# Mutations in a nanobody designed against Rab GTPase-activating protein tbc-8

The target was Rab GTPase-activating protein tbc-8 from Caenorhabditis elegans.

Target sequence: INTKEVRRMAWPYLLGLFEWNESPESRLEQFTSQYWQDIEEWRVLEAEVRRRDEEAFRAARARKAASPVREESCDVFEDPNEPTCSQHYDRENLITLFRANLHRIDKDVERCDRNLMFFSNKDNLESLRRVMYTYVRRNLEEGYTQGMCDLLAPLLVTFEDEALTLECFSLLMLRQRGKFPQRPGMSKCLLNLRSLIQVVDPQIYALISDIDYAQALSFAFRWFLLDFKRELSYECTYKVWEVIWAAQ

Starting nanobody, numbered sequentially along the chain: EVQLVESGGRLVRTGGSLRLSCAASGFTLDYYAMGWFRQAPGKEREVVAAISSSGGSTWHADFVKGRFTISRDNAKNTVYLQMNSLKPEDTAVYYCATDLSGFYEVTSPSEFDYWGQGTQVTVSS

This is the structural model for those sequences.
């Protein structure tokens, strides 16, 4: 796949959004309609989040003693077995959880790929923000993890279509879930790397064999977490991602 | 890269007025609270004024209340400090700063992520 236009056509199939014999036009319209409905829904929640940000600002200044506001925000502990279960939160808990995620997203969006001309345009940064907000709203149990914007950004640059980007990103994230904190997939990647080092360079292996493998190979965490995205140019990243996706 | 650039600092007489500007590049101010700080020679940096992301709430330190006004123009990605009735005690390097984490409960300079290089304001007797 050599051009952006060919990638726009092929990537949805490589990621498994469409079957290779499928003609996608009606599904694309459905994705777009659903995407904007989702935005209208979370904009109401976002407005509540911003009102709370305003209240926190006023409260912090009024106190002067300037301790963080403590008791009314996040509660004592989150019970992983909450009786209402994970599909729906009561409105207060939903707003609180969404607020924490939005703050994490906002920080990463402002720092993501700012050296790329596409993201020197403020409108494109806002597109990135909207897609990420929508993804996280759909997936609040998972929430936002630092680095998701790095995986999202190349898709948005390629598609320039927010709804299609969201659907493809959702499938990419399913492939990536094994690598998130508390998952065995990252440990497998690091152990495989250690075994490869043992074969390729026994002298380096001897140097690291006295150290816990996760500590010794910590430099590779970002390689596997982001599928080398921060290690390569966008063009090289595209080629690596296409190989990864085709191999599945 | 995130940059904050202050401008407008100069020498003014006691009782004079001055407007400082803080222009942001590399990020959108719309989502973040902003603050003005100052540091006189031999003293610690102190907060002068703060403004919420929307501009709907402002805060001013007691030593400048009624004399200084913080404001923002999100369309120009700029925050201002209007300084009236200047006193020799207002002589300092003035800095703008923000915390990109989006938490608005910060009152300490050590909790801000990004700072400008500062602009010198000197008030003569």
């Amino acid at each position: 796949i050599n051009t952006k236009e060919v990638r726009r056509m092929a990537w949805p199939y490589l990621l498994g959004l469409f079957e290779w014999n499928e003609s996608p036009e009606s599904r694309l319209e459905q994705f777009t309609s659903q995407y904007w409905q989702d935005i209208e829904e979370w904009r109401v929640l976002e407005a509540e989040v911003r009102r709370r940000d305003e209240e926190a600002f006023r409260a912090a200044r009024a106190r002067k003693a300037a301790s963080p506001v403590r008791e009314e925000s996040c509660d004592v502990f989150e019970d992983p077995n909450e009786p209402t279960c994970s599909q729906h939160y009561d409105r207060e808990n939903l707003i609180t959880l969404f607020r924490a995620n939005l703050h994490r997203i906002d920080k990463d969006v402002e720092r993501c790929d700012r050296n790329l001309m596409f993201f020197s345009n403020k409108d494109n940064l806002e597109s990135l923000r909207r897609v990420m907000y929508t993804y996280v709203r759909r997936n609040l149990e998972e929430g936002y993890t630092q680095g998701m914007c790095d995986l999202l950004a190349p898709l948005l640059v390629t598609f320039e279509d927010e709804a299609l980007t969201l659907e493809c990103f959702s499938l990419l994230m399913l492939r990536q879930r094994g690598k998130f904190p508390q998952r065995p997939g990252m440990s497998k990647c690091l152990l495989n790397l250690r075994s490869l080092i043992q074969v390729v360079d026994p002298q380096i292996y001897a140097l690291i064999s006295d150290i816990d493998y996760a500590q010794a190979l910590s430099f590779a965490f970002r390689w596997f977490l982001l599928d080398f995205k921060r290690e390569l140019s966008y063009e090289c990243t595209y080629k690596v991602w296409e190989v990864i996706w085709a191999a599945q | 890269e995130v940059q904050l650039v202050e401008s407008g600092g100069r020498l003014v007489r006691t009782g004079g007025s001055l407007r400082l500007s803080c222009a942001a590049s590399g990020f959108t101010l719309d989502y973040y609270a902003m603050g003005w700080f100052r540091q006189a020679p031999g003293k610690e940096r102190e907060v002068v004024a703060a403004i919420s992301s929307s501009g709907g709430s402002t805060w001013h330190a007691d030593f400048v209340k009624g004399r200084f006004t913080i404001s923002r123009d999100n369309a120009k990605n700029t925050v201002y400090l209007q300084m009236n009735s200047l006193k020799p005690e207002d002589t300092a390097v003035y800095y703008c700063a923000t915390d990109l984490s989006g938490f608005y409960e910060v009152t300490s300079p050590s909790e801000f992520d990004y700072w400008g290089q500062g602009t010198q304001v000197t008030v003569s007797s």

All structures and outcomes below were predicted by a structural model and, though plausible, have not been verified by experiment.

## 1. G26Q, E105W and T107D

The first candidate combined G26Q in CDR1 with E105W and T107D in CDR3, and was predicted to bind more tightly than the starting nanobody. The starting design could not be placed reliably on the target, whereas this one could. Its W105 lay against target F57, Q26 grazed target E110 and R114, and D107 made no lasting contact. An indole plausibly suited a phenyl ring better than glutamate did, but no mutation was tested alone. This candidate became the reference, the design on which the next was built.

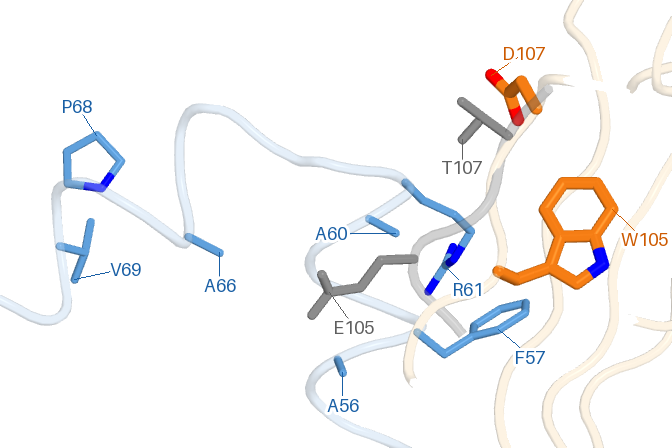
E105W and T107D are shown near target F57, A60 and R61, with old side chains gray, new ones orange and target residues blue. Only one of the repeated predictions is pictured each time, with dashes for its possible hydrogen bonds; only those that persist from model to model count as bonds in the text.

## 2. V106F

V106F in CDR3 left predicted binding essentially unchanged. The valine had no persistent partner, and the phenylalanine hydrogen-bonded to target R61 only through its backbone, which requires no aromatic ring. Gains elsewhere, including binder W59 against target K64, came with losses such as the bond from binder T28 to target E110. The reference was kept.

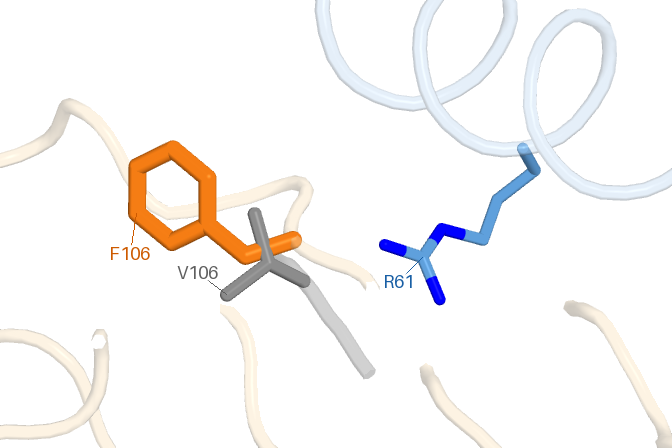
V106F is shown beside target R61.

## 3. T98R, G102Y, F103G and V106F

With T98R, G102Y, F103G and V106F, all in CDR3, the nanobody was predicted to bind far more tightly. The pose shifted, and previously idle positions joined the interface. Binder R98 formed a salt bridge with target E110. Y102 rested against target D53, H103 and K107 and hydrogen-bonded to target D106, while F106 settled against target F57, A60, R61 and K64. Binder F103 had leaned on target H103, but the glycine only brushed target A56, F57 and A60.

Removing one ring may have let the loop seat the others. Since V106F alone had been neutral, any benefit from it probably depended on its companions. All four mutations entered the reference.

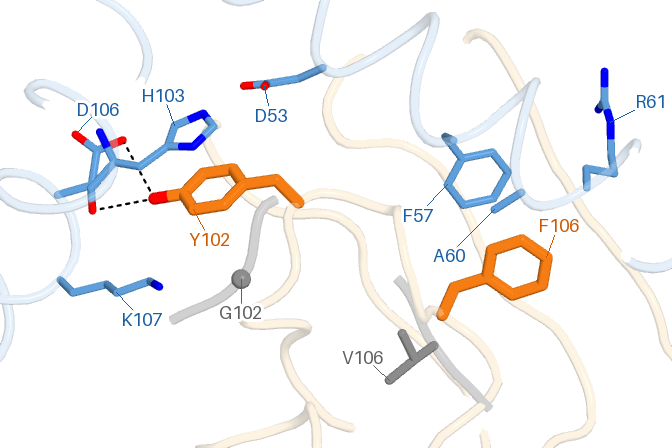
G102Y and V106F are shown with target D53, F57, R61, H103 and D106, with the old binder overlaid on the new pose.

## 4. I51F

The CDR2 mutation I51F gave a candidate predicted to bind far more weakly. Isoleucine had only skimmed target F57, yet its replacement left no reliable binding pose. This position usually points into the nanobody core, so the larger ring may have disturbed the support for CDR2. The mutation was dropped.

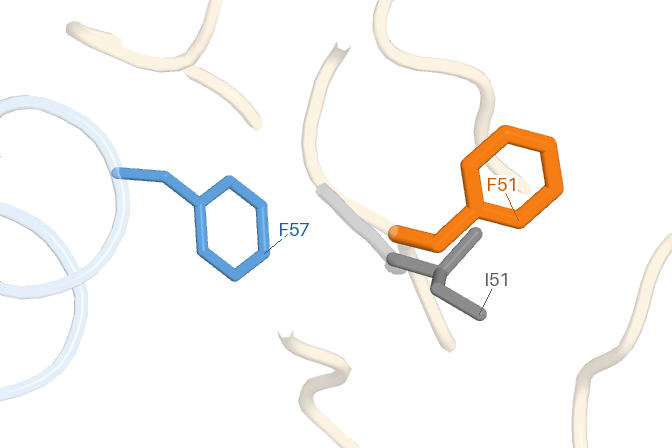
I51F is shown beside target F57.

## 5. Q26G and Y31W

A candidate carrying Q26G and Y31W in CDR1 was predicted to bind more weakly. Binder Y31 had lain against target R50, E126 and R129, with a hydrogen bond to E126. Tryptophan retained the arginine contacts and reached target E46, but lost E126. Q26 had lightly touched target K122 and L125, whereas glycine made a backbone hydrogen bond to target R114. Losing the tyrosine's bond was a plausible cause, although the mutations were not separated. Neither was kept.

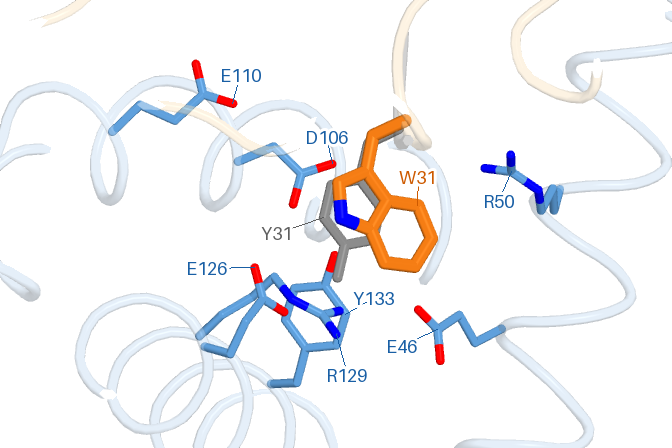
Y31W is shown among target E46, R50, E126 and R129.

## 6. Y31F and S53W

Y31F in CDR1 was paired with S53W in CDR2, and the candidate was predicted to bind far more weakly. No dependable pose remained from which to read new contacts. Binder S53 had had no stable partner to lose, while phenylalanine lacked the hydroxyl with which Y31 could bond to target E126. This comparison could not distinguish the missing hydroxyl from the added bulk at position 53. The reference stood.

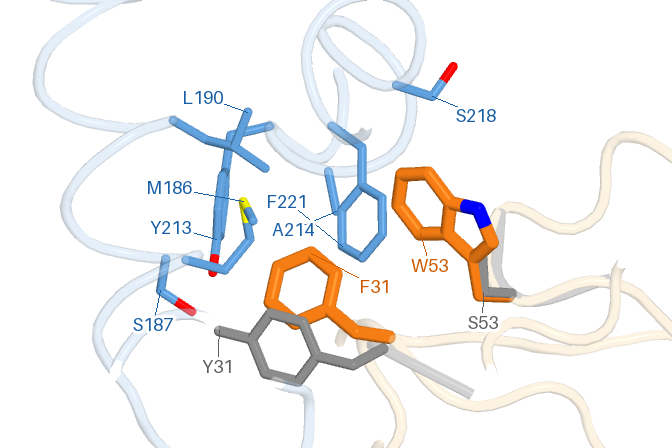
Y31F and S53W are shown with target M186, L190, Y213 and F221, with the old binder overlaid on the new pose.

## 7. T28R, S53W and Y104E

Combining T28R in CDR1, S53W in CDR2 and Y104E in CDR3 made predicted binding far weaker. In the reference, T28 had grazed target E110, K122 and E126, S53 had been unengaged, and the backbone of Y104 had bonded to target R63. The candidate had no well-defined placement, and these modest contacts did not explain so large a loss. It was discarded.

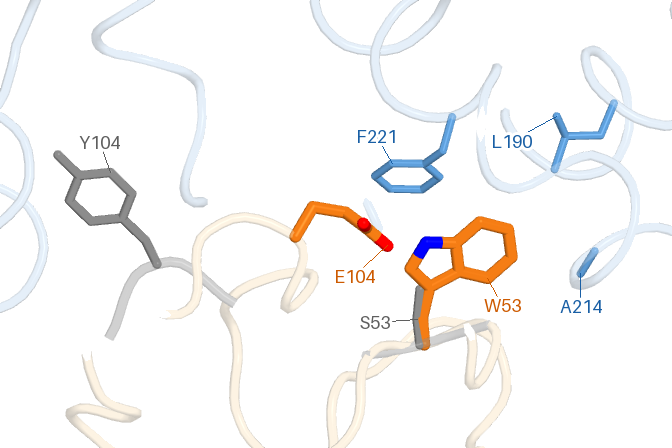
Y104E and S53W are shown with target L190, A214 and F221, with the old binder overlaid on the new pose.

## 8. S53W

With S53W alone, the nanobody was predicted to bind more tightly. Where serine had made no lasting contact, tryptophan lay across target R50, D53 and E54, hydrogen-bonding to E54 and the backbone of R50. An indole offers a broad face and a hydrogen-bond donor, which probably suited this charged stretch of helix. The losses in candidates 6 and 7 therefore seemed to arise from the other mutations or from the combinations. S53W joined the reference.

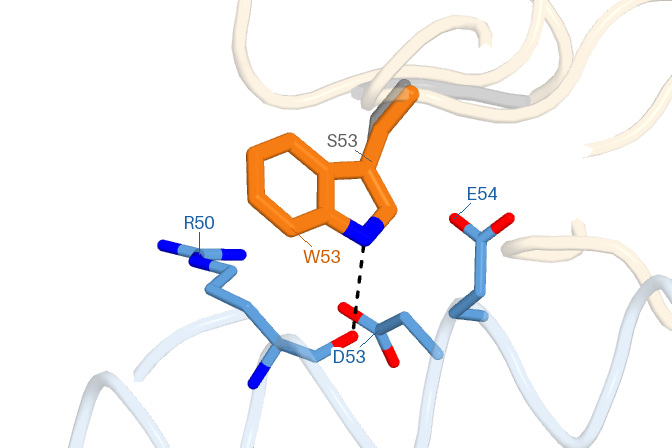
S53W is shown with target R50, D53 and E54.

## 9. H60Y

The framework mutation H60Y made no appreciable difference to predicted binding. Neither histidine nor tyrosine engaged the target consistently, as would be expected outside the interface. Elsewhere, binder Y32 gained a bond to the backbone of target D106 and binder Y104 met target P80, while binder L100 lost its hold on target K107. The reference retained H60.

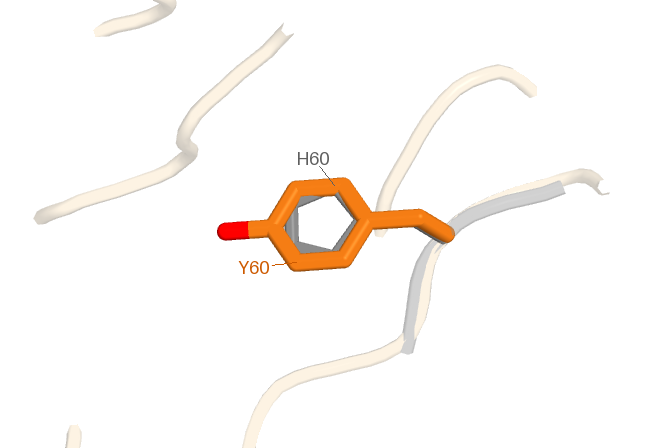
H60Y is shown with no target residue close enough to draw.

## 10. D107Y

After D107Y in CDR3, the nanobody was predicted to bind far more weakly. Although unpartnered when first introduced, the aspartate by now rested against target K64 and formed a salt bridge with it. Tyrosine could not supply that charge, and the candidate had no reliable pose. The result suggested that this ion pair helped anchor CDR3, and D107 was retained.

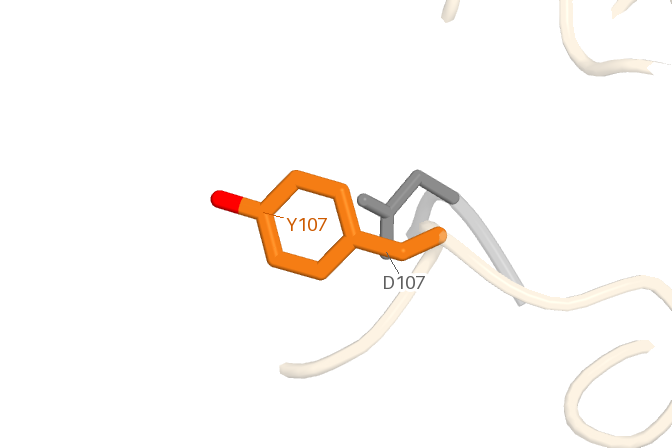
D107Y is shown with the old binder overlaid on the new pose and no target residue within drawing range.

## 11. L100F and Y104E

The CDR3 pair L100F and Y104E was predicted to bind about as tightly as the reference. Phenylalanine preserved the leucine's packing against target K107 but lost the backbone hydrogen bond to it. E104 kept the backbone bond to target R63, contacted target A56 and added a salt bridge with target R99. Losses elsewhere, including binder A33 against target F57, may have offset these gains. Neither mutation was carried forward.

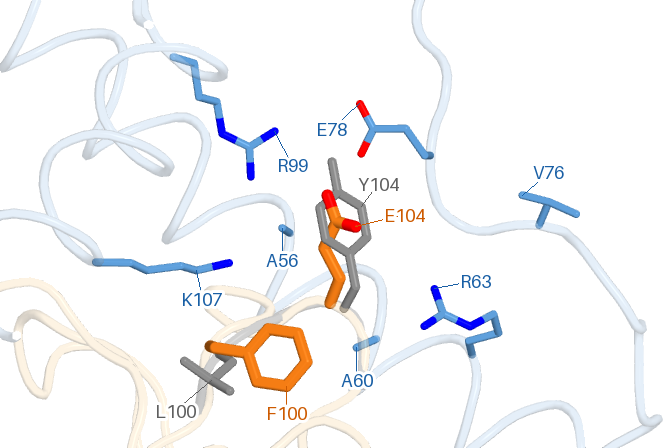
Y104E and L100F are shown with target A56, R63, R99 and K107.

## 12. T28R

T28R in CDR1 produced a candidate predicted to bind more tightly. Threonine had hydrogen-bonded to target E126, and arginine instead lay along that glutamate and formed a salt bridge with it. Binder Y32 also gained contact with target D106. The longer, positively charged side chain probably complemented the acidic site better, and this candidate became the reference. Every mutation in candidate 7 had now been tolerated in another setting, so its loss appeared to depend on context.

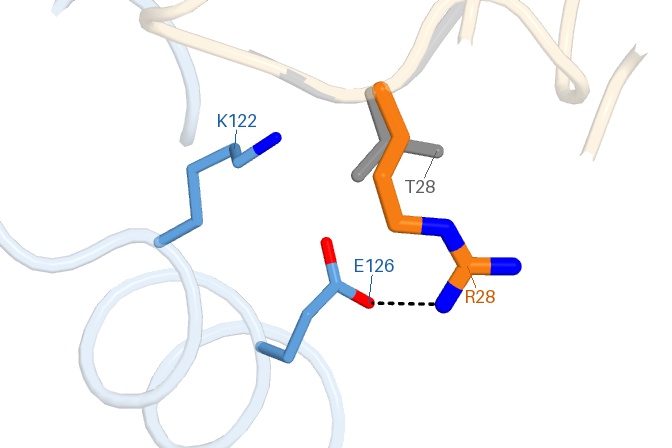
T28R is shown with target K122 and E126.

## 13. F27Y

Predicted binding stayed about the same with F27Y in CDR1. Both rings lay against target E110, and tyrosine added packing and a hydrogen bond to target R114. However, binder Y31 lost packing against target R50 and E126, and binder D107 came near the like-charged target E71. These changes may have cancelled out, and F27 remained in the reference.

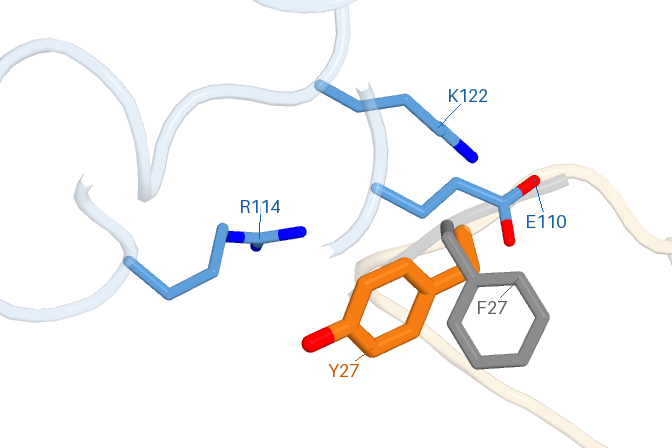
F27Y is shown with target E110, R114 and K122.

## 14. Y31F, G56D and D107Y

The candidate with Y31F in CDR1, G56D in CDR2 and D107Y in CDR3 was predicted to bind far more weakly. It could not be placed with confidence. The mutations removed the hydroxyl of Y31, a residue that had hydrogen-bonded to target E126 and R129, and the charge paired with target K64. They also put an acid where G56 had skimmed target E54, possibly causing repulsion. D107Y alone had already caused a similar loss, so the effect of G56D remained unknown. None was adopted.

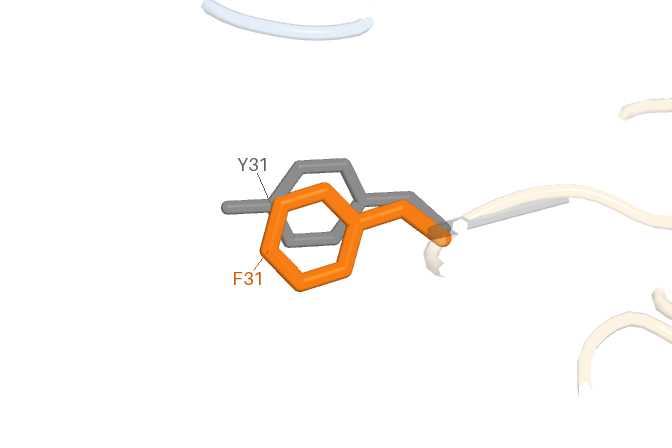
Y31F is shown with the old binder overlaid on the new pose and no target residue near enough to draw.

## 15. Q26G, Y31W and D107Y

Q26G and Y31W in CDR1, together with D107Y in CDR3, gave far weaker predicted binding. In the reference, these positions had supplied a backbone bond to target R114, hydrogen bonds to target E126 and R129, and the salt bridge with target K64, respectively. No credible pose survived. Because the CDR1 pair had retained a pose in candidate 5, D107Y was the likeliest source of the further damage. The reference was unchanged.

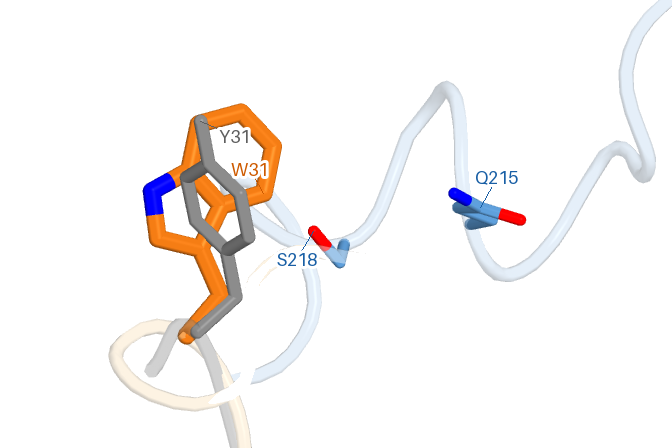
Y31W is shown with target Q215 and S218, with the old binder overlaid on the new pose.

## 16. A50Y and S52W

With A50Y and S52W in CDR2, the nanobody was predicted to bind far more weakly. Both small residues had fitted against target F57, and S52 had hydrogen-bonded to target E54. The aromatic replacements yielded no trustworthy pose, probably because they crowded the space occupied by the target's ring. Their separate effects were not resolved, and both were dropped.

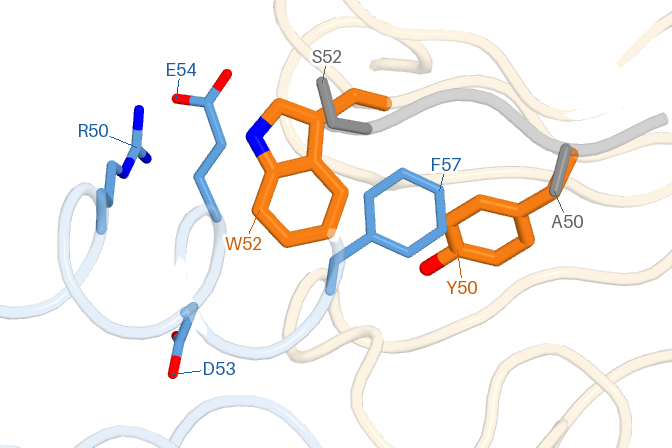
S52W and A50Y are shown with target R50, D53, E54 and F57.

## 17. Q26G and Y31F

The CDR1 combination of Q26G and Y31F was predicted to bind more weakly. Glycine preserved the backbone bond that Q26 had made to target R114. F31 still lay against target R50 and R129 and reached target D106, but lost the tyrosine's packing with target E126 and its hydrogen bonds to E126 and R129. The missing hydroxyl was the likelier cause, consistent with every replacement of Y31, although none was tested alone. A pose persisted here with both F31 and W53, so the severity of the loss in candidate 6 was not fully explained. The reference was kept.

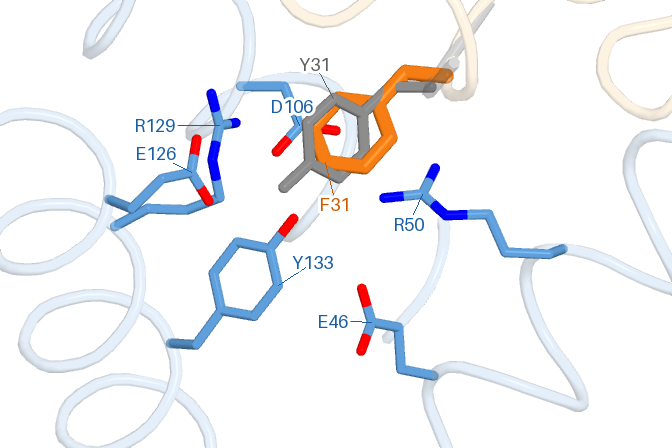
Y31F is shown with target R50, D106, E126 and R129.

## The resulting design and the target's preferences

Candidate 12 was the best design overall. It carried G26Q, T28R, S53W, T98R, G102Y, F103G, E105W, V106F and T107D, had a confidently modelled interface, and was predicted to bind far more tightly than the starting nanobody.

Final sequence: EVQLVESGGRLVRTGGSLRLSCAASQFRLDYYAMGWFRQAPGKEREVVAAISWSGGSTWHADFVKGRFTISRDNAKNTVYLQMNSLKPEDTAVYYCARDLSYGYWFDSPSEFDYWGQGTQVTVSS

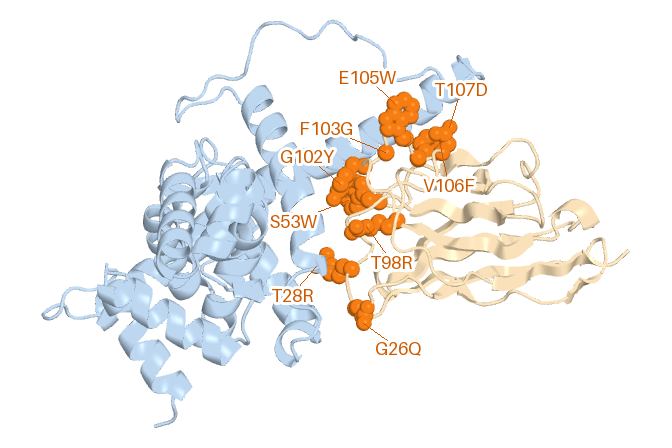
The whole final complex is shown with the target pale blue, the binder pale orange and side chains that differ from the start as orange spheres.

On this largely helical, highly charged surface, the predictions favored complementary charges: arginine at binder position 28 for target E126, and aspartate at 107 for target K64. They also favored aromatic side chains able to hydrogen-bond, namely W53 against target R50, D53 and E54, and Y31 against target R50, E126 and R129. Single mutations supported positions 28, 53 and 107, whereas the case for Y31 rested on combinations. In CDR3, R98 facing target E110, Y102 facing target H103 and D106, a small G103, and F106 against target F57, A60 and R61 were favored as a group.

The predictions disfavored replacing binder D107 with tyrosine, giving up the Y31 hydroxyl, and placing bulky aromatics at binder positions 50 to 52, near target F57. Additional polar contacts at binder positions 27 and 104 brought no net predicted gain, so new contacts appeared most useful when the existing ones stayed intact.